Editing a helical minibinder against a bacterial CENP-V/GFA protein

The surface this binder covered was a patch of beta strands, bordered by a short helix and a few loops, on a bacterial CENP-V/GFA domain-containing protein. It mixed small hydrophobic and polar side chains, with aspartates around the rim. The binder, a 63-residue miniprotein, laid two helices across it.

Target sequence: MHTGSCLCGAVAFVVDGDLTPPNACHCGQCRKQSGHLWASTVTHQDNLNFTASETLGWYRASDIAKRGFCRACGSFLFWQHNDEDTIAISVGSLDEPTGLKLAQHIFVADKGDYYDIKDDLPQRAH

Starting binder: NPAIEEVLRKNRVVKKKARRVRKKAKREDPNLPRHPSQIRSYEQQIEALNRELARAVAAARAQ

Co-folded model of the target and the binder:
């Protein structure tokens, strides 16, 4: 079981289920929304239980996915493919201890120019 | 915490029922009950359980 929230606490949740090893996403949308790469973990959407969600907003940056955020503090919390039953959760929104370790980098072809990846984790172009 | 776990268990049951009804509605079965109102009833139950979950989490953190 994991708990988590946005920065201000107005979006809060409990995860009841397994979380995948986290991915660091380097795509341009993730960088614009988070300020850098965005690390996320995936679970079935039914495992995500909101204890507070009044300020939860969704932004549809494309026809294929939506991005969940707190309308009060701006925290980037969720990413979800339309019509899929899984949801990606910001690893940074989870209360510690998480029991999670970063496992790979994705969308490295879209990486920002201001940094280098220095670890030995697997990298995917997309 | 047993109180948190029991609320989560109830939440899983209601979510599973709601998912089953949504799958049947997608099959366009004319013999099913009115799917939008049944789904809304399950969503209301989930909202109530989420409020109970919030109270249980707050109580556990106060200890």
């Amino acid at each position: 079981m994991h708990t988590g929230s946005c920065l201000c606490g107005a979006v809060a949740f409990v995860v009841d289920g397994d979380l995948t090893p986290p991915n660091a996403c380097h795509c341009g949308q993730c960088r614009k929304q988070s300020g850098h790469l965005w690390a996320s973990t995936v679970t079935h959407q039914d495992n995500l239980n909101f204890t507070a969600s009044e300020t939860l907003g969704w932004y549809r940056a494309s026809d294929i996915a939506k991005r969940g955020f707190c309308r009060a503090c701006g925290s980037f919390l969720f990413w979800q493919h339309n019509d899929e039953d899984t949801i990606a959760i910001s690893v940074g929104s989870l209360d510690e201890p998480t029991g999670l370790k970063l496992a790979q980098h994705i969308f490295v072809a879209d990486k920002g120019d201001y940094y280098d990846i220095k670890d030995d984790l697997p990298q995917r172009a997309h | 915490n047993p109180a948190i776990e029991e609320v989560l268990r109830k939440n899983r049951v209601v979510k599973k029922k709601a998912r089953r009804v949504r799958k049947k509605a997608k099959r366009e079965d004319p013999n099913l009950p009115r799917h939008p109102s049944q789904i809304r009833s399950y969503e209301q139950q989930i909202e109530a359980l989420n409020r109970e979950l919030a109270r249980a989490v707050a109580a556990a953190r106060a200890q």

Every structure and outcome here came from a prediction model, and nothing was measured at the bench.

In the starting model, the binder's first helix set I4 against target M1, and L8 against target V14, D16 and N49. Further along, binder R12 and R19 formed salt bridges with target D16 and D46, respectively. Binder K15 lay against target D46 and hydrogen-bonded to the backbone of D46 and L48, as well as to N49. On the second helix, binder N50 rested on target F50, L53 on target V14 and T51, and A54 on target T51. Binder R61 made a hydrogen bond to target T3 and a salt bridge with target D95.

A script chose the edits, which were always to the binder. Each variant was built on the incumbent, the best design up to that point, and compared with it.

Variant 1. I4E+L8R+N50K was predicted to be strongly deleterious. The model could no longer place the binder with confidence, so there were no new contacts to read. All three original residues had nestled against the target: I4 at M1, L8 at V14, D16 and N49, and N50 at F50. Charges are costly to bury, which may explain the loss, but the edits came together and none could be singled out. The starting design remained the incumbent.

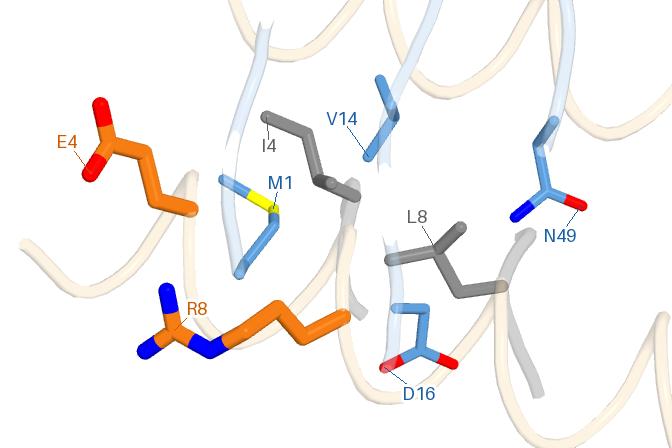
Binder edits L8R and I4E, laid onto the earlier design's pose near target M1, V14, D16 and N49, with old side chains in gray, new ones in orange and target residues in blue. These views use one predicted model apiece and draw its polar contacts as dashes; the text goes by what most predictions agree on, which may be fewer bonds.

Variant 2. A54T was expected to be a weaker binder. Alanine on the second helix had sat against target T51, whereas the threonine version had no dependable docking position. Threonine is larger, branches close to the backbone and is less comfortable in a helix, so it may have crowded a close approach to the target's strand. The edit was dropped.

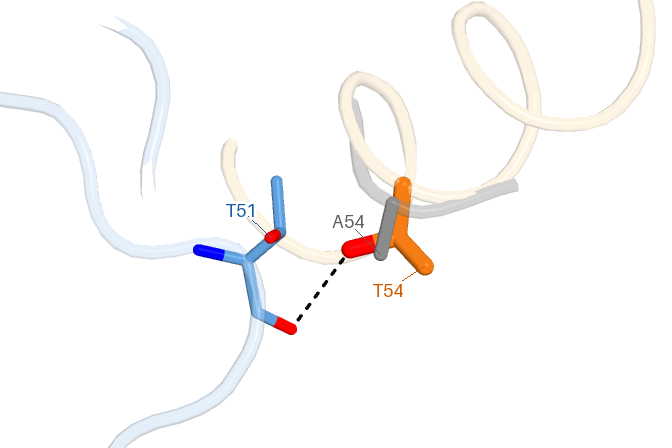
Binder edit A54T beside target T51.

Variant 3. With R12K+N50R+R61I, predicted binding was sharply reduced, and the binder's placement became uncertain. R12 had paired with target D16, N50 had touched target F50, and R61 had engaged target T3 and D95. Lysine keeps arginine's charge with less reach, isoleucine can make neither of R61's polar interactions, and arginine is far bulkier than asparagine. Any of these could have mattered, and none was kept.

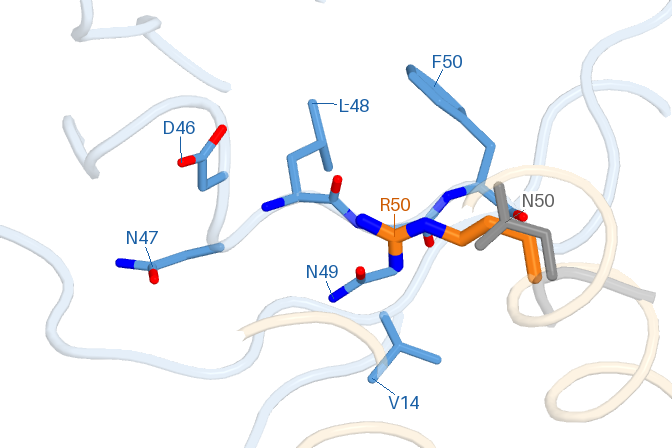
Binder edit N50R, laid onto the earlier design's pose, with target V14 and the stretch from D46 to F50.

Variant 4. N11Q+N50S+R61E was disfavored by the calculation. Binder N11, on the first helix, had only grazed target N49, and glutamine lengthened it. Serine shortened the side chain facing target F50, while glutamate put a negative charge where R61 had paired with target D95. Repulsion there was a plausible cost, but with three edits and no trustworthy model of the complex it remained a guess. The incumbent stood.

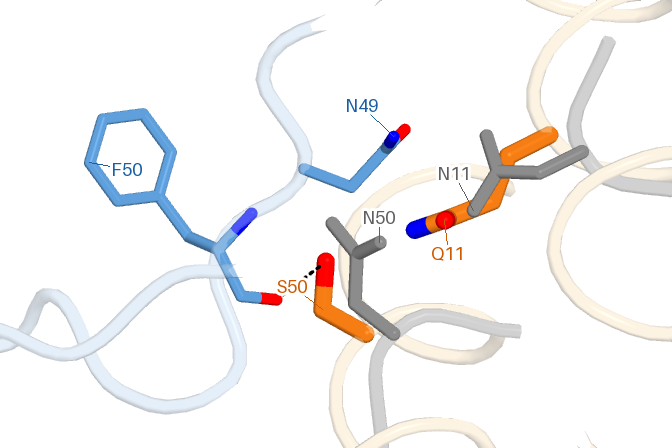
Binder edits N50S and N11Q near target N49 and F50.

Variant 5. L53M brought a large predicted loss. Leucine on the second helix had fitted against target V14 and T51; with methionine, the model found no convincing arrangement of the two proteins. Both side chains are hydrophobic and similar in volume, which suggested that leucine's compact, forked shape mattered here. Leucine stayed.

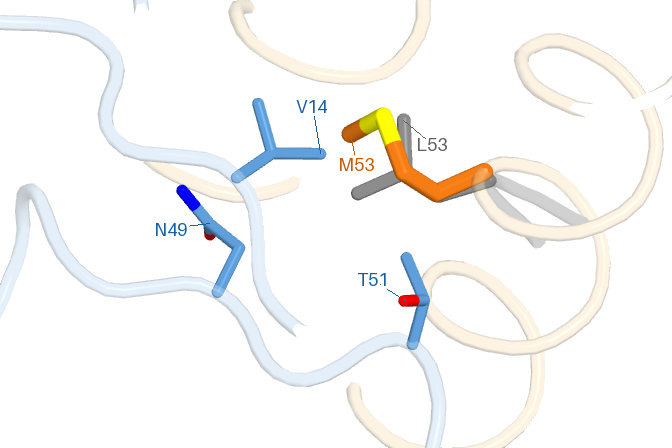
Binder edit L53M with target V14, N49 and T51.

Variant 6. N50D was predicted to be deleterious. Asparagine had lain against target F50, and the aspartate variant could not be docked reliably. The two residues have almost the same outline, but aspartate carries a charge and has no side-chain hydrogen-bond donor. The neutral amide probably suited this partly covered spot better, and it was retained.

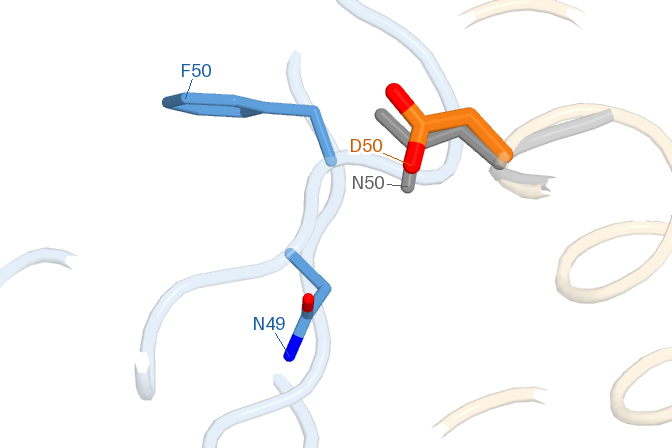
Binder edit N50D next to target N49 and F50.

Variant 7. H35Y was predicted to be beneficial. Neither histidine nor tyrosine at this position on the second helix kept up any contact with the target, so the interface offered no explanation. An effect on the binder's own fold was possible, though nothing showed it. The H35Y design became the incumbent.

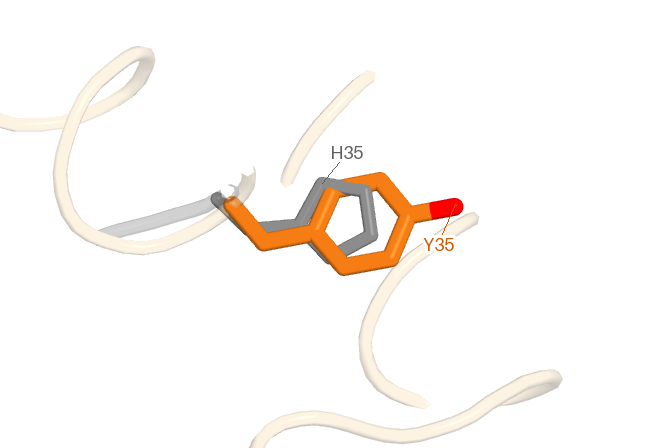
Binder edit H35Y, with no target residue close enough to be drawn.

Variant 8. L53S was expected to be a much weaker binder. The leucine's contacts with target V14 and T51 gave way to a complex whose geometry was in doubt. Serine is small and polar, and would leave most of that nonpolar surface uncovered. Since methionine had also fared badly, the site appeared to need both a hydrophobic side chain and a particular shape. The edit was discarded.

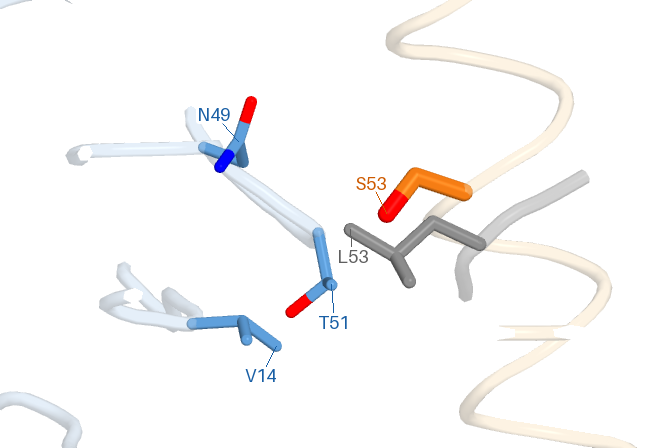
Binder edit L53S facing target V14, N49 and T51.

Variant 9. L8H was heavily disfavored by the calculation. Leucine on the first helix had settled among target V14, D16 and N49, but with histidine the binder had no well-defined position. A flat, polar ring may have been a poor match for a space that an aliphatic side chain had filled. The incumbent kept its leucine.

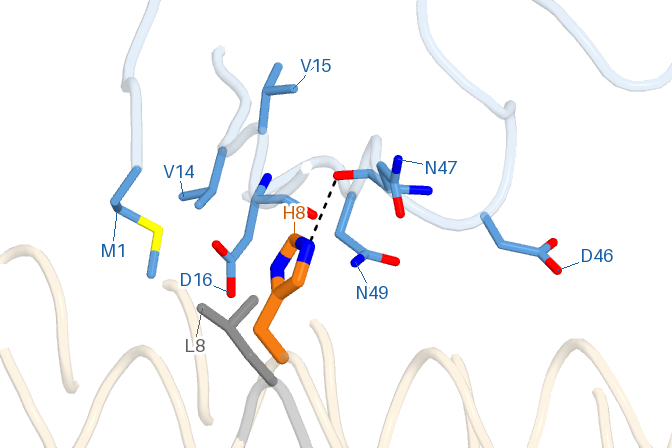
Binder edit L8H among target residues including M1, V14, D16 and N49.

Variant 10. Predicted binding fell steeply with R12N. Arginine had formed a salt bridge with target D16, and the model was unsure where the asparagine version belonged. Asparagine is short and uncharged, so losing that pairing was the likely cause. The earlier R12K had preserved the charge, but its companion edits left open whether lysine alone would serve. Arginine was kept.

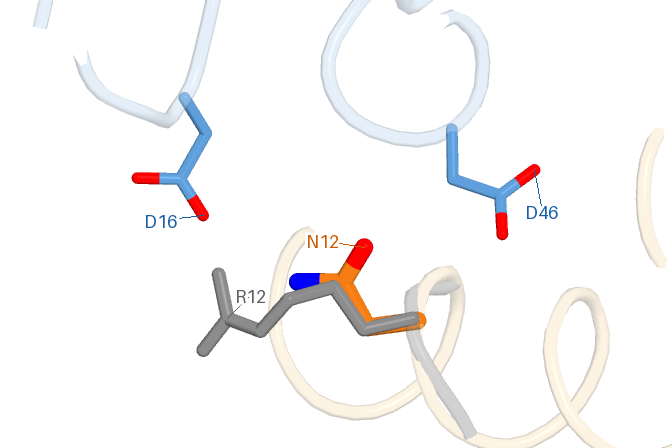
Binder edit R12N with target D16 and D46.

Variant 11. L53F produced a large predicted loss. Once more, the fit against target V14 and T51 was replaced by an unreliable docking. With a flexible chain, a small polar group and now an aromatic ring all disfavored, the simplest inference was a snug site that matched leucine's size and branching. The incumbent was unchanged.

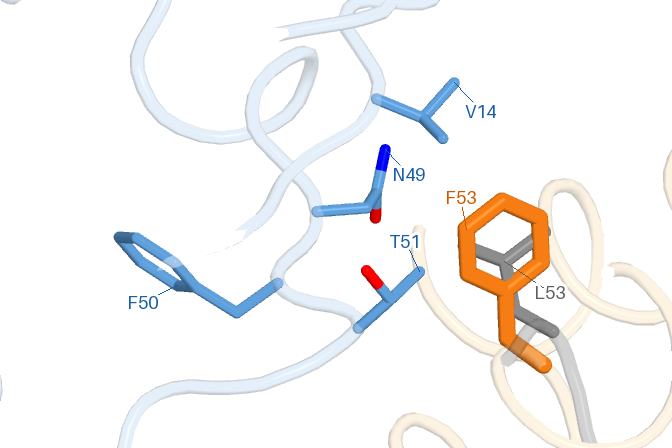
Binder edit L53F beside target V14, N49, F50 and T51.

Variant 12. L8M was predicted to be strongly deleterious. No credible bound arrangement emerged to compare with leucine's seat on target V14, D16 and N49. Methionine kept the hydrophobic character that histidine had given up, so greasiness alone did not seem sufficient at position 8. A compact, branched side chain may have been needed, and the edit was set aside.

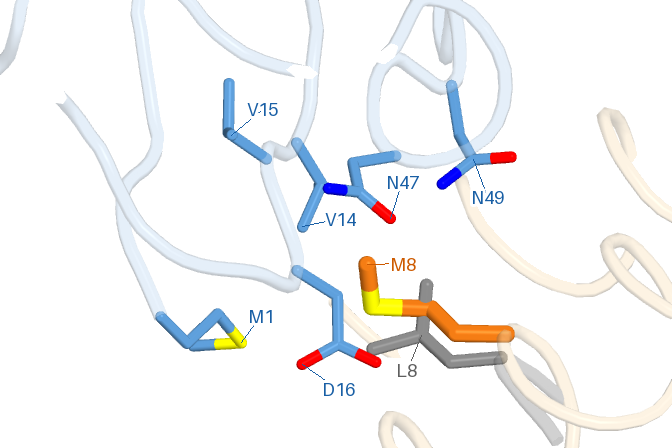
Binder edit L8M among target residues including M1, V14, D16 and N49.

Variant 13. L8I reduced predicted binding. This time the complex could be read: isoleucine still touched target D16 but no longer target V14 or N49. Binder R12 picked up hydrogen bonds to the backbone of target D16 and to target N47, without making up the difference. The loss was milder than with histidine or methionine, consistent with a site that preferred a branched aliphatic group, ideally with leucine's fork farther from the backbone. Leucine stayed in place.

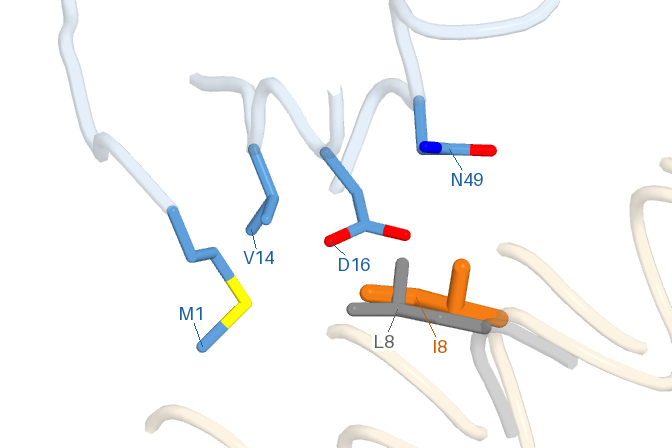
Binder edit L8I with target M1, V14, D16 and N49.

Variant 14. N11M gave a large predicted gain. Where asparagine had merely brushed target N49, methionine lay firmly against it. A longer, flexible, nonpolar side chain could plausibly cover the face of that residue, and methionine also suits a helix better than asparagine does. Glutamine had been tried here only alongside other edits, so the roles of length and hydrophobicity could not be separated. This design, carrying H35Y and N11M, became the incumbent.

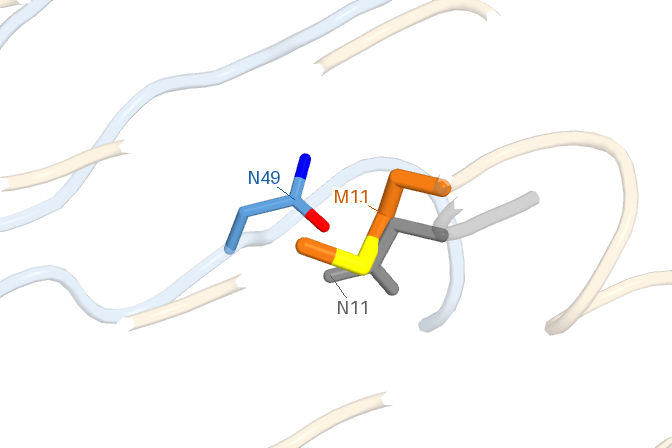
Binder edit N11M beside target N49.

Variant 15. N1D+K23L+P36K was favored by the calculation. These positions lay at the binder's N-terminus, in its first helix and in its second helix, and none had a lasting contact with the target before or after. Elsewhere, binder N50 gained a hydrogen bond to the backbone of target F50. The edits may have subtly adjusted how the helices sat, but the contacts did not show which was responsible. All three were carried into the new incumbent.

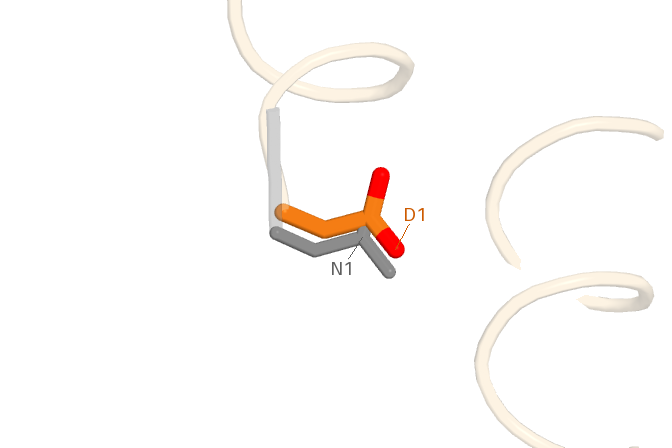
Binder edit N1D, with no target residue near enough to be drawn.

Variant 16. N50M was expected to be a weaker binder. Methionine still rested on target F50 but lost the hydrogen bond to its backbone, and a new contact between binder R12 and target D16 did not compensate. Together with N50D, this suggested that position 50 benefited from a neutral amide able to donate a hydrogen bond, which neither replacement supplied. Asparagine was retained.

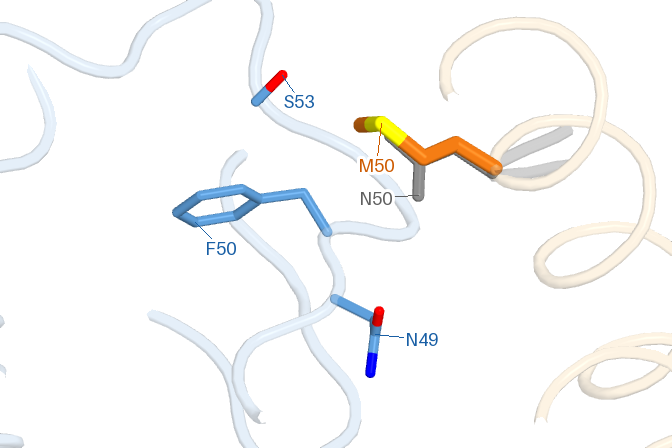
Binder edit N50M near target N49, F50 and S53.

Variant 17. Predicted binding was greatly reduced by K15Q+N50G+A54S. Glutamine only skimmed target D46, L48 and N49, where lysine had made its network of hydrogen bonds. Glycine lost the hydrogen bond to target F50 and was left scarcely touching F50 and T51, while serine kept alanine's contact with target T51. Binder L8 gained a contact with target N49, and binder R12 with target D46 and N47. The vanished interactions at positions 15 and 50 were the likeliest causes, although their shares could not be separated. The incumbent held.

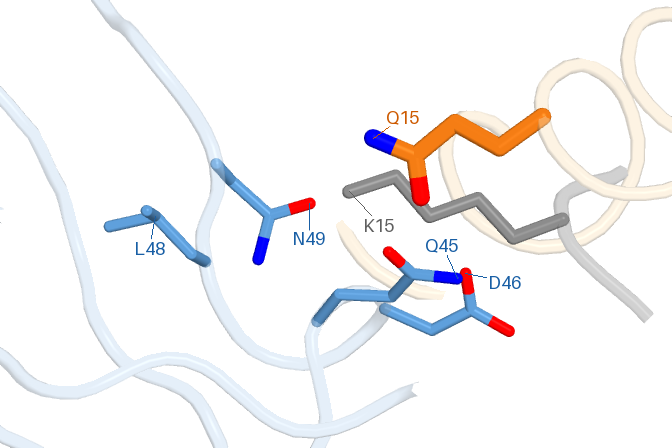
Binder edit K15Q with target Q45, D46, L48 and N49.

The best design overall was variant 15, which differed from the start by N1D+N11M+K23L+H35Y+P36K. It had a confidently modelled interface and was predicted to be a much stronger binder than the starting design.

Final binder: DPAIEEVLRKMRVVKKKARRVRLKAKREDPNLPRYKSQIRSYEQQIEALNRELARAVAAARAQ

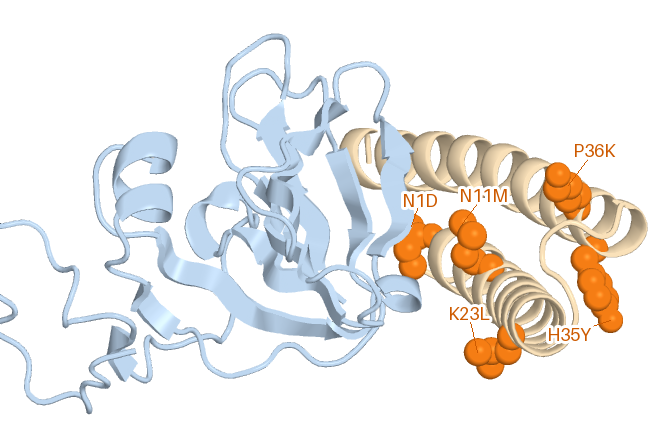
The whole final complex, with the target in pale blue, the binder in pale orange and side chains that differ from the start as orange spheres.

What did this target want from a binder? The predictions favored closely fitted nonpolar side chains, led by leucine at binder positions 8 and 53. In the final model, L8 lay against target D16, and L53 against target V14, N49 and T51. Every replacement tried at either position was disfavored, even the hydrophobic ones. Methionine was favored at position 11, where it covered target N49, and alanine was preferred to threonine at position 54, against target T51.

Among the polar contacts, the predictions favored arginine at binder position 12 for target D16, and asparagine at position 50 for target F50 and its backbone. Binder K15 at target D46, L48 and N49, R61 at target T3 and D95, and I4 at target M1 also carried the modelled interface, but were changed only in combinations. Binder R19, paired with target D46, was never edited. The favored edits at positions 1, 23, 35 and 36 made no steady target contacts and offered no rule for this surface.

The calculations argued against reshaping either leucine, adding bulk at position 54, putting a charge or a purely nonpolar side chain at position 50, and stripping positive charge from positions that faced the target's aspartates.